The target is a cysteine methyltransferase from Actinomycetes.

Target sequence: MVTGPDLSAEDARERYVESVLTVVEQVPPGRVTSYGAIAGVVGSGPRRVGNVLARHGAPVPWWRVVRADGSLPPSHEENARPHYLDEGTPLRSTGAVDMPAAFWDPETRE

Starting minibinder sequence: LGKFDKELLRRVFEEFMEIADDYGLEPGEDVDESSIREFVSYGGEYSDEDAAEIAEDFYEIYKDPNPRERFREAVA

Predicted starting complex, target first:
């Protein structure tokens, strides 16, 4: 038996996770957004967004979500690089994403 | 933790505790020092080296039976 008004905390978490992953799936190849920009759209902080991607991000283009300076945590940098090369994502000489050139705003979808 | 801005540390710690409470996370089983380091770094305020230092202390605090009180003592 399913009762709609009896949603659990687990159901609320699942809806939040889906909202984050849905935004990530919209980021075009060759573009990136930031944890903070997604957080602004879904109504949370950047660290909660990062947690979603760490736990549930394998099936979505997680490499298209970076820190505001264009970097990823060190554990993800090496795995992300081939994706950036394949997609033509603008990079700085340091290897970080060139945010002025690559940034895609999930609110405006530009 | 004495060399970092206390108000920012408080915000980051509270964000961590909110997620830990929401997911029912347990130290050692669900959370370790490495996962806290990545979590701290998502905000972009800390270098990776500083995030590692913060994570070491956050993990010790999180293992305490009263993490919020222990945190207040650590940043007092």
């Amino acid at each position: 038996m399913v009762t709609g008004p009896d949603l659990s905390a687990e159901d609320a978490r699942e809806r939040y996770v889906e909202s984050v992953l849905t935004v990530v799936e919209q980021v075009p190849p060759g573009r990136v957004t930031s944890y903070g920009a997604i957080a602004g759209v879904v109504g949370s902080g950047p660290r909660r967004v990062g947690n979603v991607l760490a736990r549930h991000g394998a099936p979505v283009p997680w490499w298209r979500v970076v820190r505001a300076d264009g970097s990823l945590p060190p554990s993800h940098e090496e795995n992300a690089r081939p994706h950036y090369l394949d997609e033509g994502t603008p990079l700085r000489s340091t290897g970080a994403v060139d945010m002025p050139a690559a940034f895609w705003d999930p609110e405006t979808r530009e | 933790l004495g060399k970092f801005d206390k108000e920012l540390l408080r915000r980051v710690f509270e964000e961590f505790m909110e997620i830990a409470d929401d997911y029912g996370l347990e130290p050692g089983e669900d959370v370790d020092e490495s996962s806290i380091r990545e979590f701290v770094s998502y905000g972009g305020e800390y270098s990776d080296e500083d995030a590692a230092e913060i994570a070491e202390d956050f993990y010790e605090i999180y293992k305490d039976p009263n993490p919020r009180e222990r945190f207040r003592e650590a940043v007092a």

All structures and binding outcomes here are computed predictions, not measurements.

Round 1 combines Glu15Val, Gly43Ser and Glu45Arg in the binder. Both glutamates form salt bridges with target Arg47, while Gly43 grazes target Pro46 and Arg47. Claim: the variant and the starting design are predicted to bind about equally. True or false?

Result: False; the variant fares far worse, with no reliable bound structure. Losing both bridges and adding positive charge near Arg47 is a likely cause, though no replacement is tested alone.

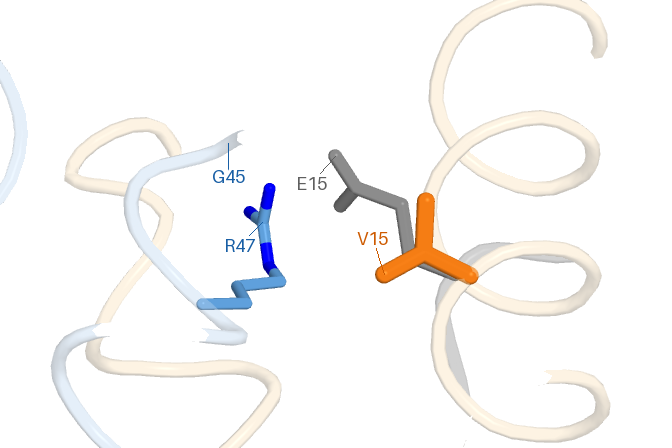
Glu15Val overlaid on the earlier pose near target Gly45 and Arg47, with the old side chain gray, the new one orange and target residues blue. The close-ups each come from a single predicted structure, whose polar contacts are dashed; only those that persist from model to model count as bonds in the text.

Round 2 tries Glu15Gln, changing one of the acids paired with target Arg47. What is the predicted effect on binding?

Result: Negative. Gln15 hydrogen-bonds to Arg47, but a neutral amide probably cannot match the attraction between opposite charges.

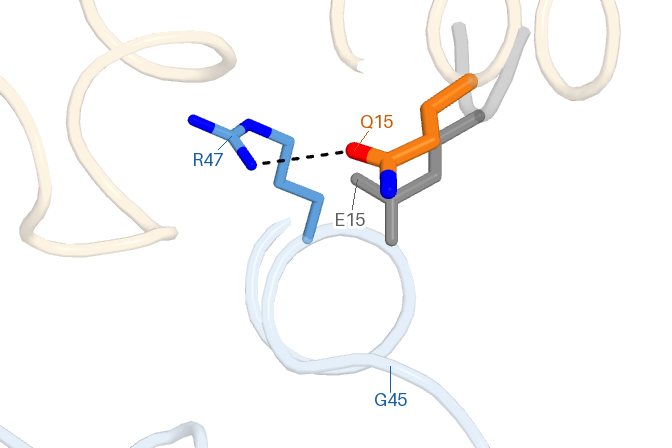
Glu15Gln beside target Gly45 and Arg47.

Round 3 makes Ile19Trp, where the binder's first helix rests against target Arg48 and Asn51. Is the modelled binder better, worse or equivalent?

Result: Worse. Trp19 touches and hydrogen-bonds to Asn51 but loses Arg48, suggesting that its large ring fits this spot poorly.

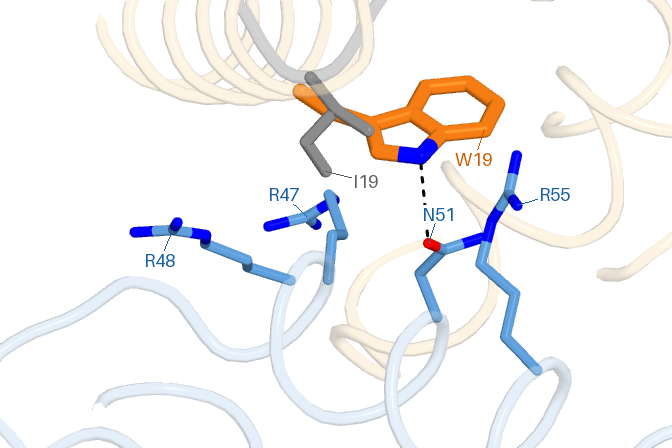
Ile19Trp with target Arg47, Arg48, Asn51 and Arg55.

Round 4 tries Ile19Val at the same contact with target Arg48 and Asn51. True or false: this boosts predicted affinity?

Result: True, and the variant becomes the best design so far. Val19 keeps both contacts. Binder Phe39 now reaches Asn51 and binder Glu15 lies against target Arg47, although binder Tyr42 loses its hydrogen bond to the backbone of target Gly50. The smaller side chain may let its neighbours settle closer.

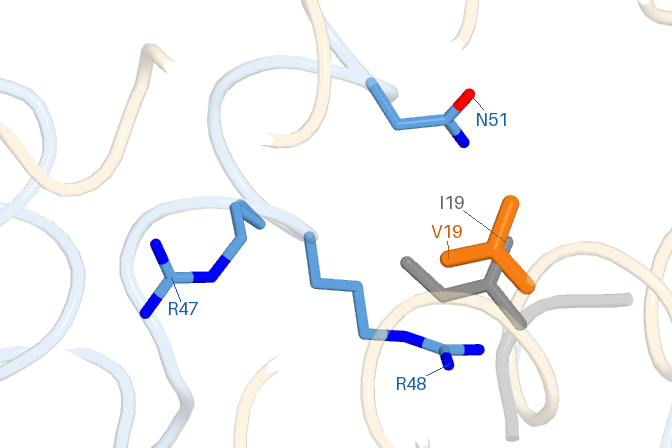
Ile19Val with target Arg47, Arg48 and Asn51.

Round 5 makes Tyr42Ile in the second helix, replacing a ring that touches target Tyr35, Arg47, Gly50 and Pro73. Would you keep the variant or drop it?

Result: Drop it; predicted binding suffers. Ile42 meets target Tyr35, Pro46 and Arg47 but misses Gly50 and Pro73, apparently lacking the ring's reach.

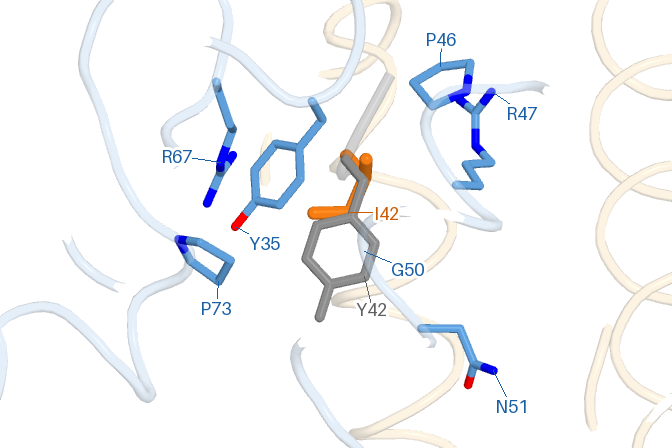
Tyr42Ile amid target residues including Tyr35, Arg47, Gly50 and Pro73.

Round 6 combines Glu7Lys, Asp30Thr and Arg37Ala, at positions with no lasting target contact. Claim: the variant and the best design so far are predicted to bind about equally. True or false?

Result: False; the variant does better, and all three replacements carry forward. The new residues make no lasting contact either, so contacts do not explain the gain.

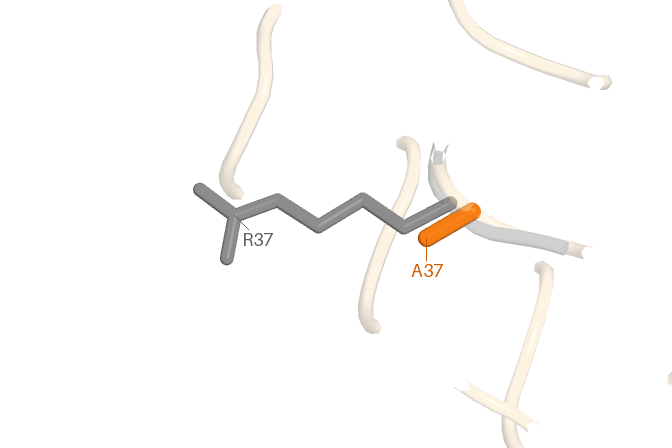
Arg37Ala, with no target residue near enough to draw.

Round 7 applies Tyr42Ile to this updated design, where the tyrosine still touches target Tyr35, Arg47, Gly50 and Pro73. What is the predicted effect on binding?

Result: Negative. Isoleucine again trades Gly50 and Pro73 for target Pro46, and, as in round 5, binder Phe39 loses target Asn51. The repeat supports a preference for the broad ring.

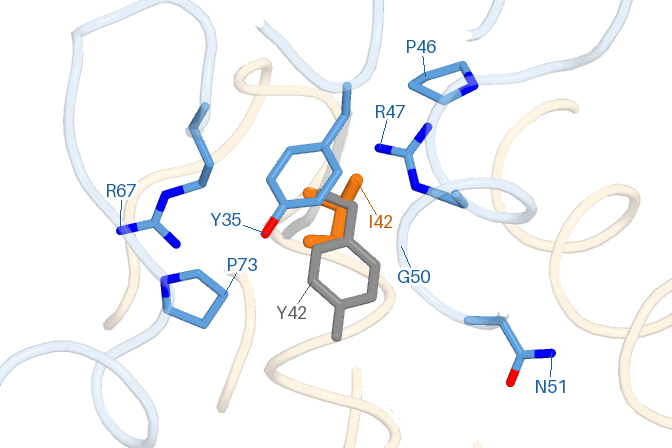
Tyr42Ile amid target residues including Tyr35, Pro46, Arg47 and Pro73.

Round 8 pairs Tyr23Trp with Glu38Tyr. Tyr23 leans on target Arg13 and Arg55 and hydrogen-bonds to His56; binder Glu38 touches target Pro73 and hydrogen-bonds to Ser75 and His76. Is the modelled binder better, worse or equivalent?

Result: Better, and both replacements carry forward. Trp23 spreads over target Arg13, Val17, Val52, Arg55 and His56, while Tyr38 touches Pro73 and His76 and keeps the Ser75 bond. The backbone of binder Thr30 also bonds to Arg55. Tryptophan's wider nonpolar face plausibly helps, but neither replacement is isolated.

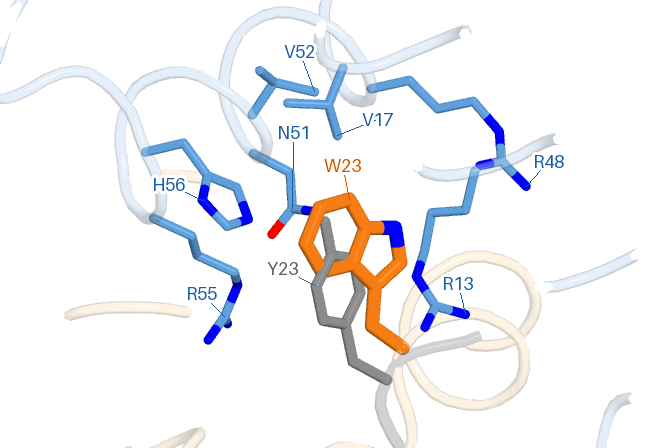
Tyr23Trp amid target residues including Arg13, Val17, Val52, Arg55 and His56.

Round 9 makes Tyr38Asp, replacing the ring that touches target Pro73 and His76 and bonds to Ser75. True or false: this boosts predicted affinity?

Result: True, and Asp38 stays. It retains Pro73 and the Ser75 bond without reaching His76, and binder Tyr42 regains a Pro73 contact lost in round 8. A short side chain may leave Tyr42 more room.

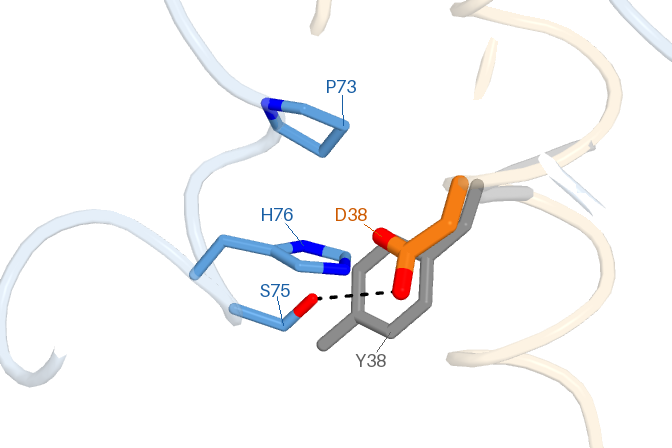
Tyr38Asp with target Pro73, Ser75 and His76.

Round 10 tries Glu18Leu in the first helix, where the glutamate forms a salt bridge with target Arg48. Would you keep it or drop it?

Result: Either way; predicted binding hardly shifts, and the best design so far keeps Glu18. Leu18 makes no lasting contact, and binder Asp22 switches its salt bridge from Arg48 to target Arg13, which may offset the loss.

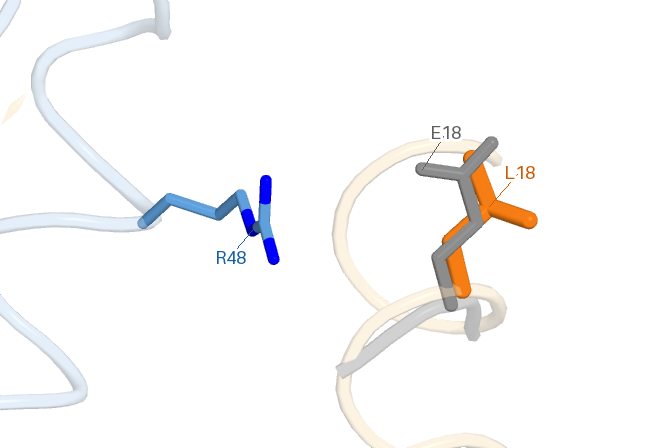
Glu18Leu with target Arg48.

Round 11 makes Glu18His at the same bridge to target Arg48. Claim: the variant and the best design so far are predicted to bind about equally. True or false?

Result: True, and Glu18 remains. His18 has no steady partner, and binder Asp22 also loses its Arg48 bridge. Together, these two rounds suggest that the bridge from position 18 contributes little.

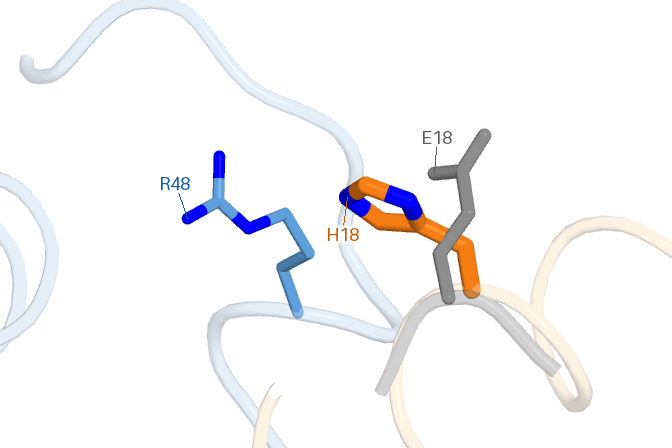
Glu18His with target Arg48.

Round 12 tries Thr30Glu, at a loop residue whose backbone hydrogen-bonds to target Arg55. What is the predicted effect on binding?

Result: Negative. Glu30 keeps the backbone bond but forms no salt bridge, despite the nearby arginine. The contacts leave the decline unexplained.

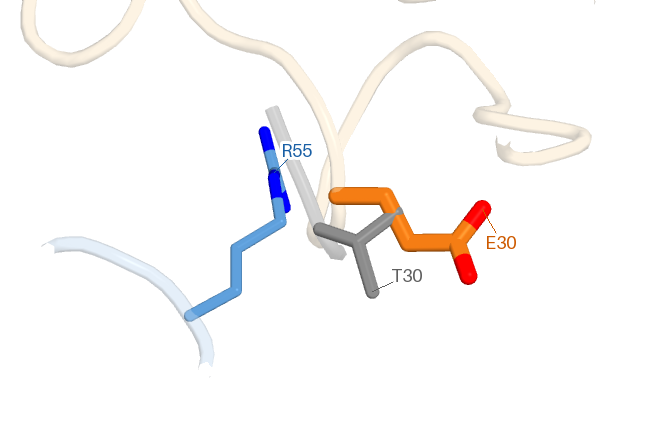
Thr30Glu with target Arg55.

Round 13 combines Asp22Gln, Trp23Glu and Tyr42Gln. Asp22 has a backbone hydrogen bond to target Arg13 and a salt bridge with Arg48. Trp23 covers target Arg13, Val17 and Arg55, and Tyr42 covers target Tyr35, Arg47, Gly50 and Pro73. Is the modelled binder better, worse or equivalent?

Result: Far worse, and no dependable complex emerges. Removing two aromatic rings and a salt bridge probably strips away too much interface, though their separate shares are unknown.

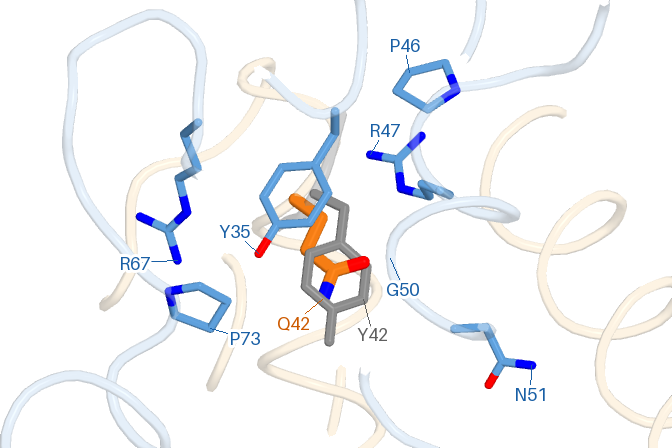
Tyr42Gln with target residues including Tyr35, Arg47, Gly50 and Pro73.

Round 14 makes Ser41Glu, where the second helix hydrogen-bonds to target Arg67. True or false: this boosts predicted affinity?

Result: False; predicted affinity goes down, even though Glu41 forms a salt bridge with Arg67 and touches target Pro73. Those contacts do not explain the drop; perhaps the longer side chain is costly to confine here.

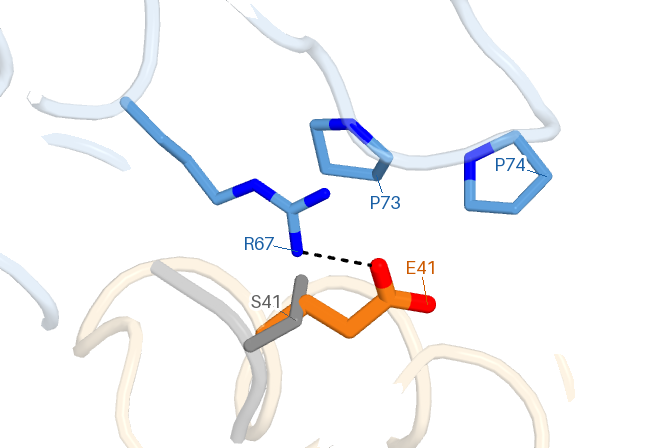
Ser41Glu with target Arg67, Pro73 and Pro74.

Round 15 tries Phe39Tyr, adding a hydroxyl to a ring lying against target Arg47 and Asn51. Would you keep it or drop it?

Result: Drop it; predicted binding suffers greatly. Tyr39 keeps Arg47 but loses Asn51, and binder Asp22 loses its backbone bond to target Arg13. Accommodating the hydroxyl may shift the binder.

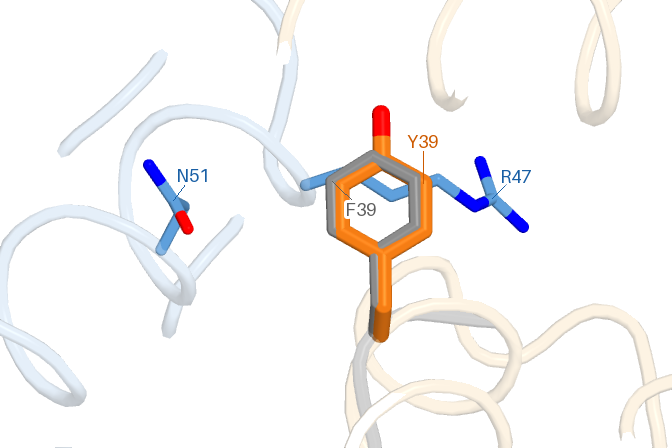
Phe39Tyr with target Arg47 and Asn51.

Round 16 combines Arg11Glu, Trp23Tyr and Thr30Asp. Arg11 has no lasting target contact, Trp23 covers target Arg13, Val17 and Arg55, and the Thr30 backbone bonds to Arg55. Claim: predicted binding stays about level. True or false?

Result: False; the variant does worse. Tyr23 keeps both arginines and bonds to target His56 but loses Val17, while Glu11 and Asp30 have no steady target partners. Reduced packing, the lost loop bond or both could be responsible.

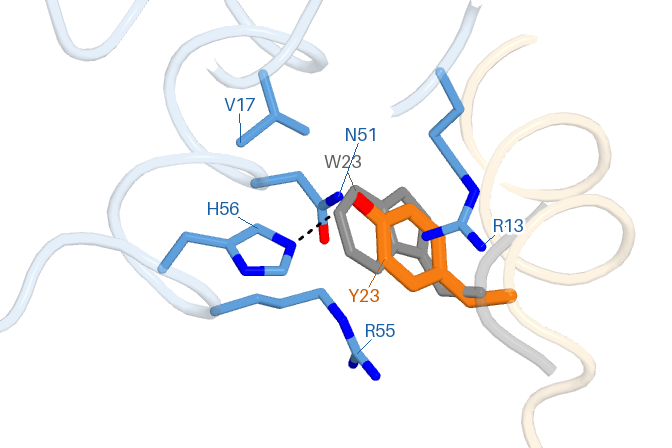
Trp23Tyr with target Arg13, Val17, Asn51, Arg55 and His56.

Round 17 makes Phe39Ala at the ring touching target Arg47 and Asn51. What is the predicted effect on binding?

Result: Strongly negative. Ala39 offers only a backbone bond to Arg47. Binder Asp22 and Trp23 both lose contacts with target Arg13, and Trp23 also loses target Val17, so the phenyl ring seems to help seat the neighbouring helix.

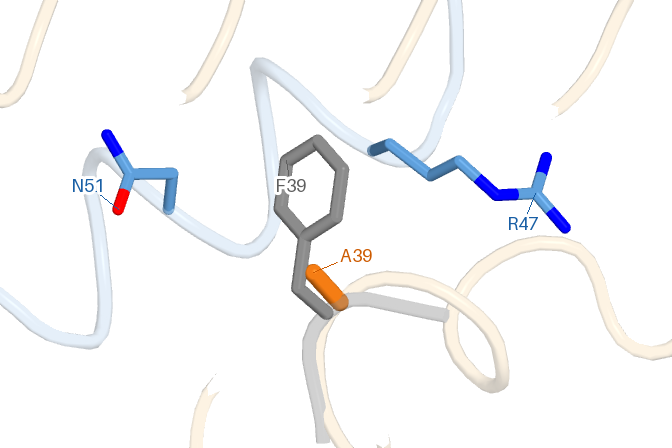
Phe39Ala with target Arg47 and Asn51.

Round 18 combines Phe39Val, Ser41Asp and Gly43Glu. Phe39 touches target Arg47 and Asn51, Ser41 bonds to target Arg67, and Gly43 brushes target Pro46 and Arg47. Would you keep the variant or drop it?

Result: Drop it; predicted binding is far worse, with no trustworthy placement on the target. Losing Phe39 is a plausible cause given rounds 15 and 17, but the other replacements may contribute.

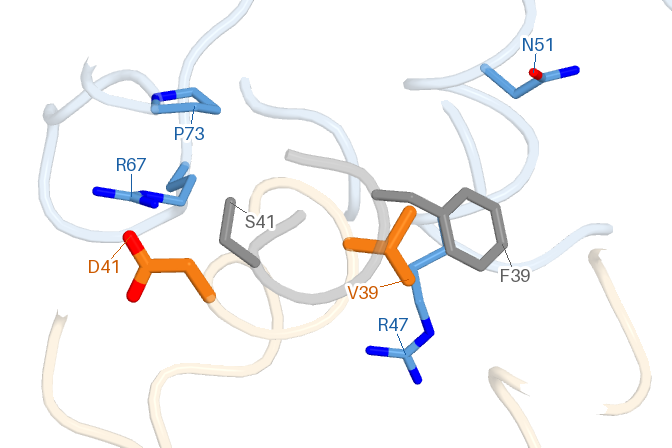
Phe39Val and Ser41Asp overlaid on the earlier pose, with target Arg47, Asn51, Arg67 and Pro73.

The best design overall comes from round 9 and is predicted to bind far better than the start, with a confidently modelled interface. It carries Glu7Lys, Ile19Val, Tyr23Trp, Asp30Thr, Arg37Ala and Glu38Asp.

Final sequence: LGKFDKKLLRRVFEEFMEVADDWGLEPGETVDESSIADFVSYGGEYSDEDAAEIAEDFYEIYKDPNPRERFREAVA

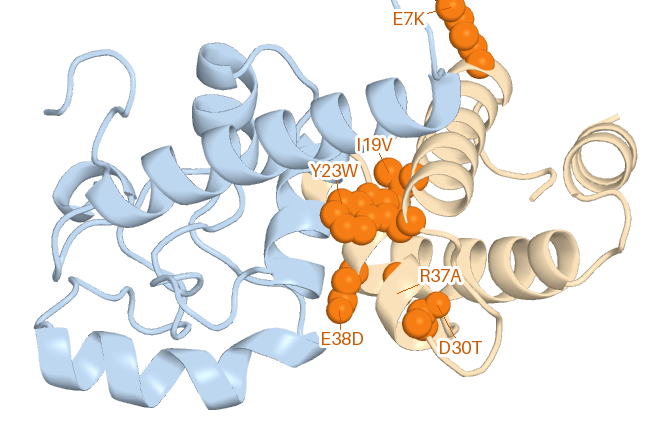
The final complex, with the target pale blue, the binder pale orange and side chains that differ from the start as orange spheres.

Against this arginine-rich site, the predictions favor well-fitted aromatic rings supported by selected acids. On the binder, that means Phe39 against target Arg47 and Asn51, Tyr42 between target Tyr35 and Pro73, and probably Trp23 over target Arg13, Val17 and Arg55. Binder Glu15 and Glu45 pair with Arg47, and the charge at 15 appears to matter, whereas position 18 tolerates change. Compact side chains are preferred at binder Val19, Thr30, Asp38 and Ser41.

The predictions disfavor shrinking or hydroxylating Phe39, removing the ring at 42, neutralizing Glu15 and adding bulk at 19. They also caution against placing an acid beside every target arginine: glutamate at 30 or 41 lowers predicted binding, even when it makes a new salt bridge.